Target, an acetyltransferase from Candidatus Methanofastidiosum methylthiophilus: MEIVKATKSHAIELSALLKGLDTEEYSFSKVEKITPLIEEGNYYIAIDEGKIVGAIGLLIVEESCEIDALITSKKGVGKALIDFTVELCKNEHVKKLWCWSLKRYNAIGFYDKMGFKEQFLLEKHWCGEDCYIFGRVIE

Starting nanobody, numbered sequentially along the chain like the target: QVQLVESGGGLVQAEGSLRLSCLVSGDTFELRTLGWYRQAPGKQREFVARINIPGFTFYADSVRGRFTISKDNSKKTLYLQMGSLQPEDTAVYYCRLYSLGGYWGQGTQVTVSS

Backbone model:
């Protein structure tokens, strides 16, 4: 398994994976919407046996890294993407990694295991759904 | 093509209020973090506020409690409600759509007289 920066050639396959993040109100996956993000280097993808098995979208601003998307289709890929992101933050001298997740994604156990000790529930925050913020300091 | 157009600037007396708007076209507004920056004459551009995809807000210490950032995904519009304005808030205010290099508007002038 290999983690690489997404390029335009990955857009269709990445779109198919990202559909798991879509809500009734918003699409996070449409090719025309994600292509600018891909071209700007915002996405990293995990490739296993020639297939995309995970993706992570990142934004680094004001000395912190926000995870804007994280989705996987294979066990263990989420940890690999987070570990990659932690090393990227260290190399970029970024001291904070954080994200948001809809409560119904049931991700609290995952982020807890990944060392995201800051956890805040915001009720009805996103189109009437509960949302978590998860945060972790990078040494 | 991405375009950001600010409006709502002007001349206002100290302690007054203004609301800035930024209309975004040609991009996936709802999939982006958005923000406001400002540049006073002779100074570097500085961060004012940002709002991320689910609506979490971040503020510079100098404006916290006085300014409110918000957005309307259906109108593709970012707002900055500015209250308790002081002469030190005089600047050109820029809308930003966050990306690796960032997309910027042309700016709108805010002038606060004493």

All structures and binding outcomes here are computational predictions, and none was measured experimentally.

## Candidate 1: I53S

The nanobody's I53, in CDR2, lay against target D68, W100 and W126. Replacing it with serine was predicted to impair binding, and the starting sequence remained the working design. The variant could not be placed reliably on the target. A small polar side chain probably covers two tryptophans less well than isoleucine does.

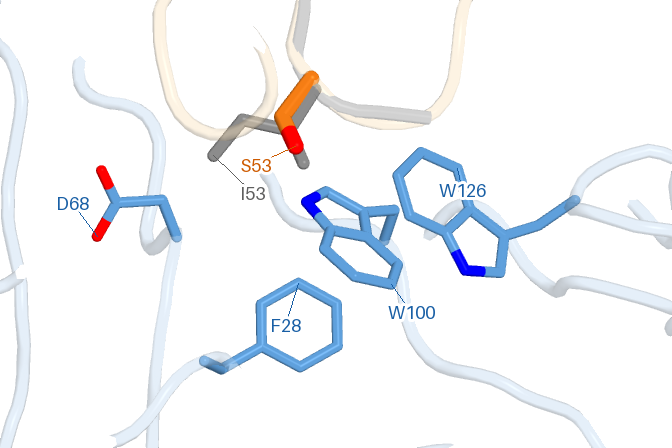
Binder mutation I53S near target F28, D68, W100 and W126, with the old side chain gray, the new one orange and target residues blue. Each close-up shows one of several predicted models, with close polar atoms joined by dashes; some don't hold up in repeat predictions, and the text doesn't count them.

## Candidate 2: T28S/Y98H/L100S

In CDR1, T28 grazed target K33, while in CDR3, Y98 rested on target L59 and V61 and L100 on target E40. Computed binding was essentially unchanged, and the mutations were not kept. S28 and S100 hydrogen-bonded to the target backbone at K33 and E40, respectively. H98 kept tyrosine's partners, and framework Y37 gained packing against target E62. The new bonds may only have offset the loss of nonpolar surface.

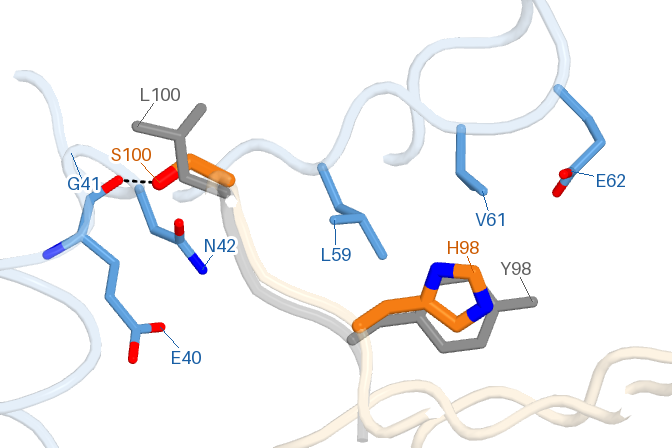
Binder mutations Y98H/L100S near target E40, G41, N42, L59, V61 and E62.

## Candidate 3: E30D

E30, in CDR1, touched target Y26 and formed a salt bridge with target K33. With aspartate there, computed binding went down, so glutamate stayed. No dependable binding geometry emerged. Aspartate keeps the charge but is one methylene shorter, which may have mattered in this sequence, though there were no contacts to confirm it.

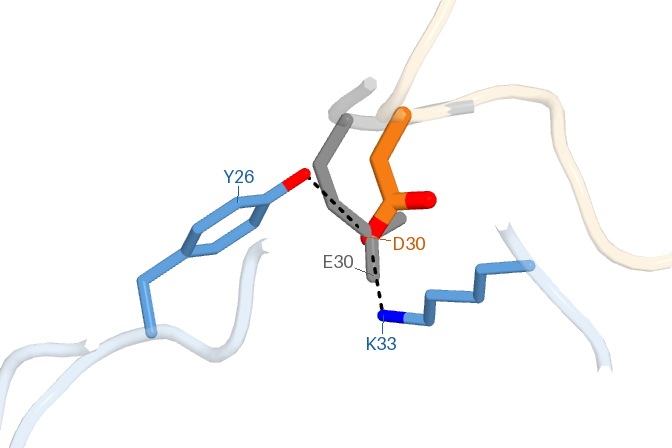
Binder mutation E30D beside target Y26 and K33.

## Candidate 4: T33D

CDR1 residue T33 sat against L59, on a strand of the target. Aspartate was expected to reduce affinity and was discarded. The variant's placement was uncertain, but a carboxylate is a plausible mismatch beside leucine, especially with the target's acidic E66 and D68 nearby.

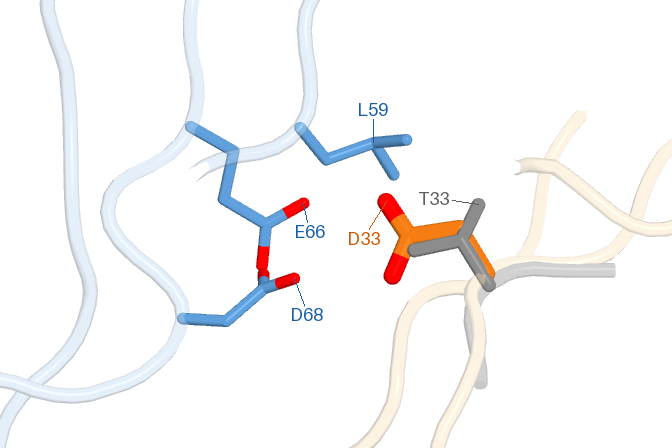
Binder mutation T33D near target L59, E66 and D68.

## Candidate 5: E30L/T33V

This pair replaced E30, the partner of target Y26 and K33, and T33, the partner of target L59. Together the mutations were predicted to diminish binding, and neither was retained. The complex was too uncertain to read contacts from. Leucine cannot form a salt bridge and valine lacks threonine's hydroxyl, so either loss could have contributed.

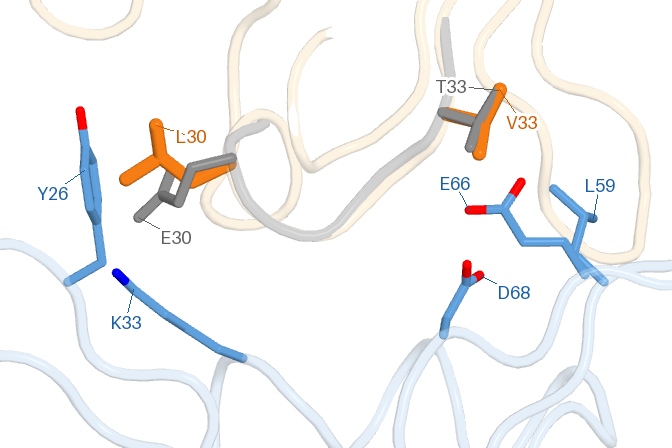
Binder mutations E30L/T33V, overlaid on the earlier design's pose, near target Y26, K33, L59, E66 and D68.

## Candidate 6: R32H

R32, in CDR1, met a target helix, lying against L37 and forming a salt bridge with E40. Histidine was predicted to impair binding, leaving the working design as it was. No convincing arrangement of the two chains was found. Being shorter and mostly neutral, histidine probably could not replace an arginine that offered both an aliphatic stem and a charged tip.

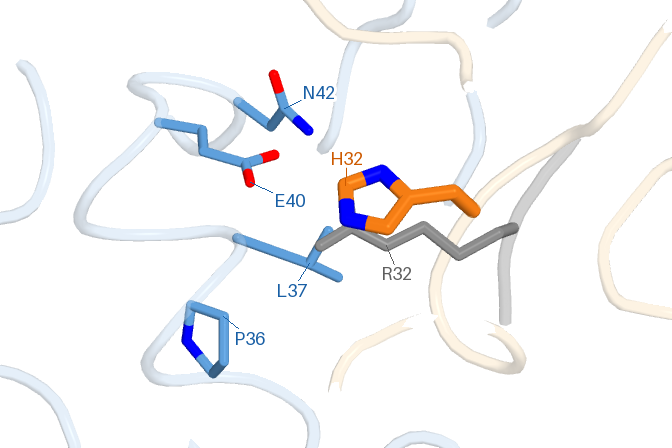
Binder mutation R32H near target P36, L37, E40 and N42.

## Candidate 7: I53K/P54Y

Both CDR2 residues contacted target W100 and W126. I53 also reached target D68, and the backbone of P54 hydrogen-bonded to target H125. Computed binding fell for the double mutant, which was set aside. Its position on the target was unresolved. Lysine may have put a charge in a largely aromatic site, or exchanging proline for bulky tyrosine may have reshaped the loop.

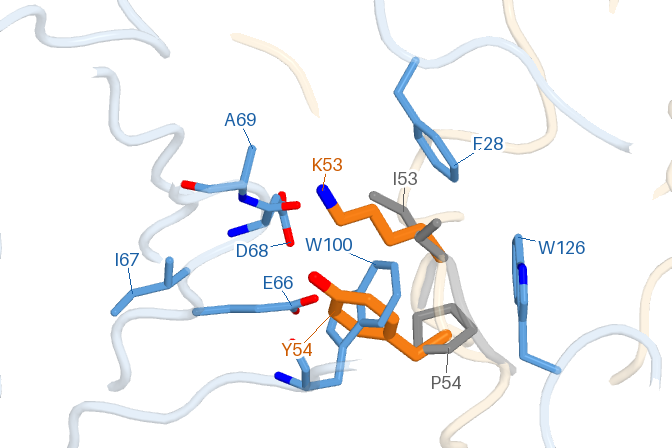
Binder mutations I53K/P54Y, overlaid on the earlier design's pose, near target F28, E66, D68, W100 and W126.

## Candidate 8: F56Q/L100I

F56, in CDR2, lay among target W100, L122, H125, C131 and I133, while the binder's L100 touched target E40. The combination was expected to reduce affinity and was not adopted. It gave no trustworthy complex. Polar glutamine seems ill suited to that mostly hydrophobic patch, although its effect could not be separated from that of L100I.

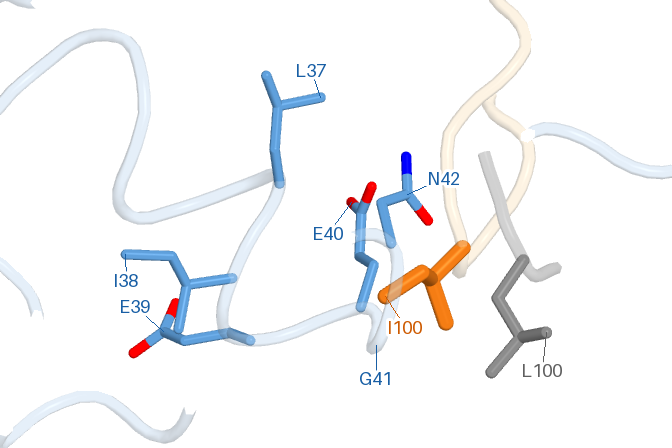
Binder mutation L100I, overlaid on the earlier design's pose, near target L37, E40, G41 and N42.

## Candidate 9: F56I/Y98L/L100N

Here the binder exchanged F56 in the patch around target L122 and I133, Y98 over target L59 and V61, and L100 beside target E40. The set was predicted to boost binding greatly and became the working design.

I56 contacted target L122, H125 and I133, and L98 still covered target L59 and V61. N100 hydrogen-bonded to the backbone of target G41 and, through its own backbone, to target N42. Binder S99 also gained a hydrogen bond to target E40. Compact hydrophobic residues on nonpolar surfaces and an amide beside a polar loop are a plausible match, but this comparison could not apportion the gain.

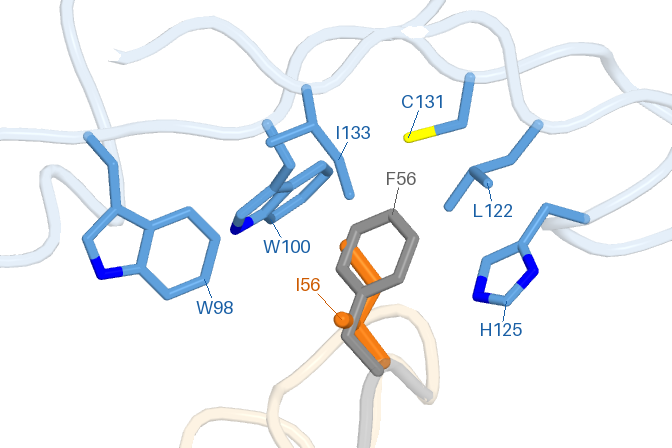
Binder mutation F56I among target W98, W100, L122, H125, C131 and I133.

## Candidate 10: L31M/I53M/S99I

In the new working design, L31 of CDR1 touched target F28, K33 and L37, I53 touched target F28, D68 and W100, and S99 hydrogen-bonded to target E40. Computed binding went down with these mutations, and they were dropped.

M31 now met target Y26 and K33, and M53 met target F28, W100 and W126. I99 stayed against E40 but had no hydroxyl to bond with it. The binder also lost hydrogen bonds from N100 to target G41 and from Y103 to target E40, along with T28's contact with target P36. A loosened polar network around CDR3 may explain the decline, though the methionines could share responsibility.

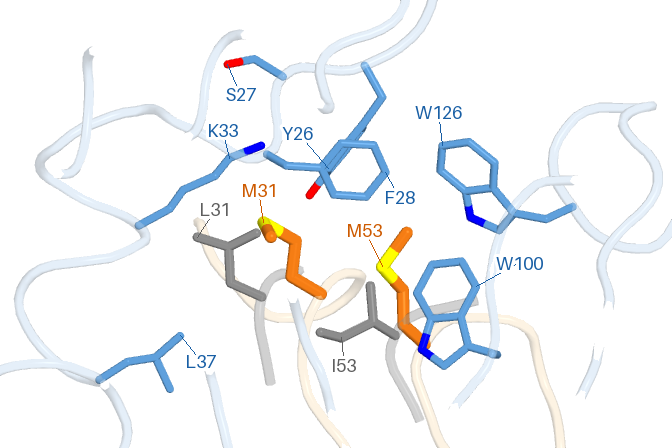
Binder mutations L31M/I53M near target Y26, F28, K33, L37, W100 and W126.

## Candidate 11: E30D

E30D was tried again, now alongside I56, L98 and N100. Glutamate still touched target Y26 and paired with target K33. Aspartate was predicted to improve binding and joined the working design.

D30 preserved both interactions and added a hydrogen bond from its backbone to Y26, perhaps by letting CDR1 settle closer. The same mutation had been unfavorable in candidate 3, so shortness was neither good nor bad in itself. Its value apparently depended on the rest of the interface.

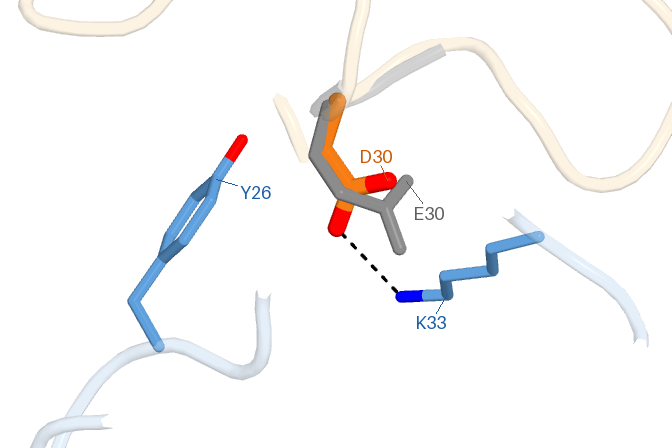
Binder mutation E30D beside target Y26 and K33.

## Candidate 12: D27E/D30L

In CDR1, D27 made only glancing contact with target E32 and K33, whereas D30 engaged target Y26 and formed the salt bridge with K33. Predicted binding dropped sharply, and both aspartates stayed. The variant had no well-defined placement. Losing the charge at position 30 is the likelier cause and would agree with candidate 5, but leucine was never tested there alone.

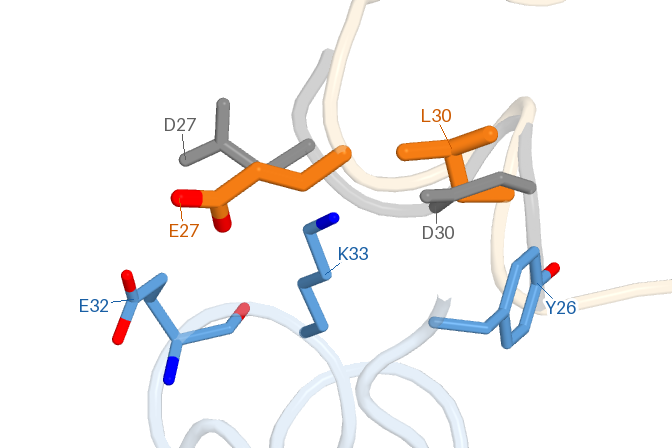
Binder mutations D27E/D30L, overlaid on the earlier design's pose, near target Y26, E32 and K33.

## Candidate 13: P54N/N100L

The binder's P54 rested on target W100 and W126, and its N100 hydrogen-bonded to target G41 and N42. Changing both was expected to reduce affinity severely, so the working design stood. No credible complex was obtained. Asparagine gives up proline's rigid nonpolar ring, and a leucine side chain cannot hydrogen-bond, so two separate parts of the interface may have suffered.

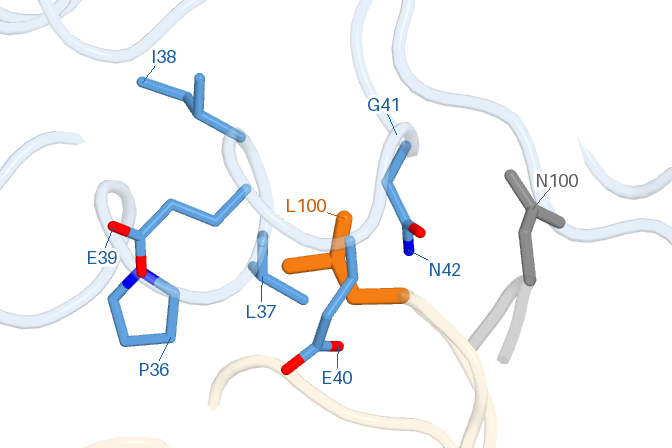
Binder mutation N100L, overlaid on the earlier design's pose, near target L37, E40, G41 and N42.

## Candidate 14: L98Y

This mutation restored the original tyrosine where CDR3 residue L98 covered target L59 and V61. Computed binding declined, and leucine was kept. Y98 touched the same residues, so the contacts did not explain the difference. Leucine may simply fit this aliphatic surface better than a ring does. The isolated reversal suggested that Y98L had contributed to the gain in candidate 9.

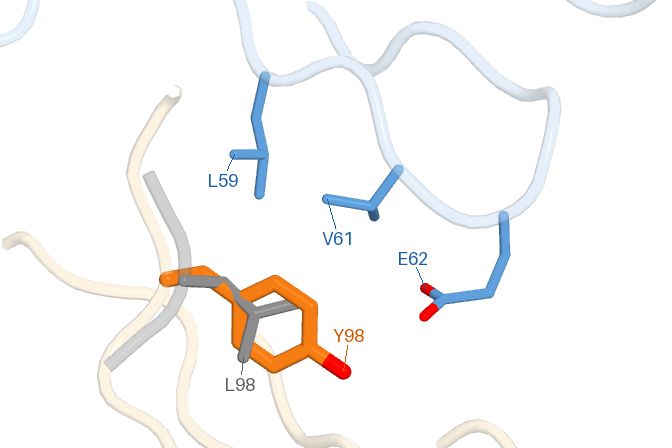
Binder mutation L98Y near target L59, V61 and E62.

## Candidate 15: Y103H

Y103, at the end of CDR3, lay against target E40 and hydrogen-bonded to it. Histidine made no appreciable difference to predicted binding and was not carried forward. H103 reproduced both interactions, suggesting that either ring could serve as long as it offered the glutamate a hydrogen bond donor.

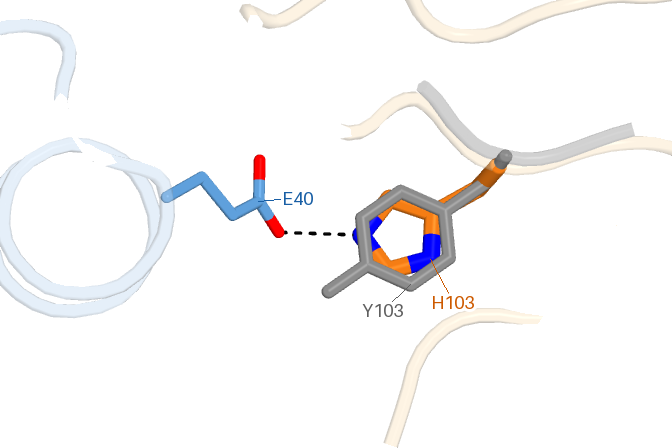
Binder mutation Y103H beside target E40.

## Candidate 16: G55D/G101K

Two binder glycines were replaced: G55 in CDR2, which brushed target H125, and G101 in CDR3, which brushed target E40. The pair was expected to enhance affinity and entered the working design.

The backbone of D55 hydrogen-bonded to H125, K101 lay against E40, and framework Y37 gained packing against target E62. Lysine's charge may complement E40, although no salt bridge was seen, and replacing glycines may have steadied the loops. Neither mutation was tested alone.

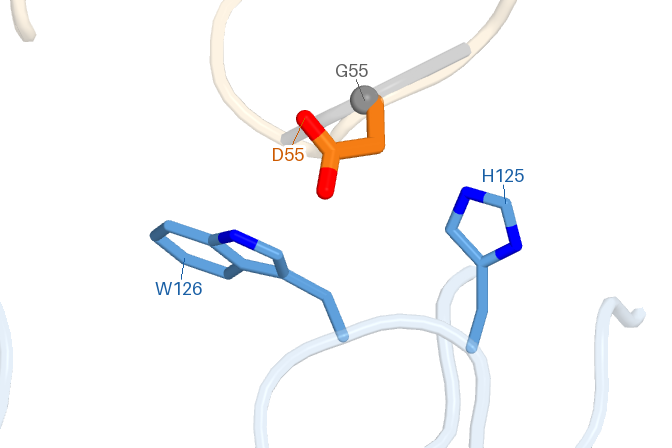
Binder mutation G55D near target H125 and W126.

## The resulting design

Candidate 16 was the best overall, carrying E30D/G55D/F56I/Y98L/L100N/G101K. It was predicted to bind far better than the starting nanobody, with moderate confidence in the modelled interface.

Final sequence: QVQLVESGGGLVQAEGSLRLSCLVSGDTFDLRTLGWYRQAPGKQREFVARINIPDITFYADSVRGRFTISKDNSKKTLYLQMGSLQPEDTAVYYCRLLSNKGYWGQGTQVTVSS

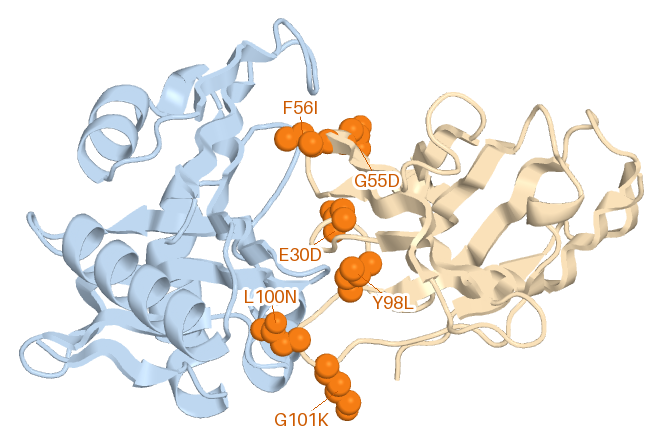
The whole final complex, with the target pale blue, the binder pale orange and side chains that differ from the start as orange spheres.

## What this target wants from a binder

The predictions favored nonpolar side chains on the target's hydrophobic surfaces. Binder I53 and P54 covered target W100 and W126, I56 reached target I133, and L98 covered target L59 and V61, where it outperformed tyrosine.

Around those surfaces, the predictions favored matched charges and hydrogen bonds: an acid at binder position 30 for target K33, arginine at 32 for target E40, donors at 99 and 103 for that same glutamate, and asparagine at 100 for the backbone of target G41. Aspartate at 55 and lysine at 101 were favored as a pair. Binder Y37, F47 and R50 around target E62, N52 at target E66 and F58 on target W98 also supported the modelled interface but were never varied.

The clearest choices to avoid, by these predictions, were serine at binder position 53, aspartate at 33 and histidine at 32. Replacing P54, removing the acid at 30, or placing glutamine at 56 or isoleucine at 99 was disfavored only in combination with other mutations. Even these preferences could shift with context, since aspartate at 30 was favored only after CDR2 and CDR3 had changed.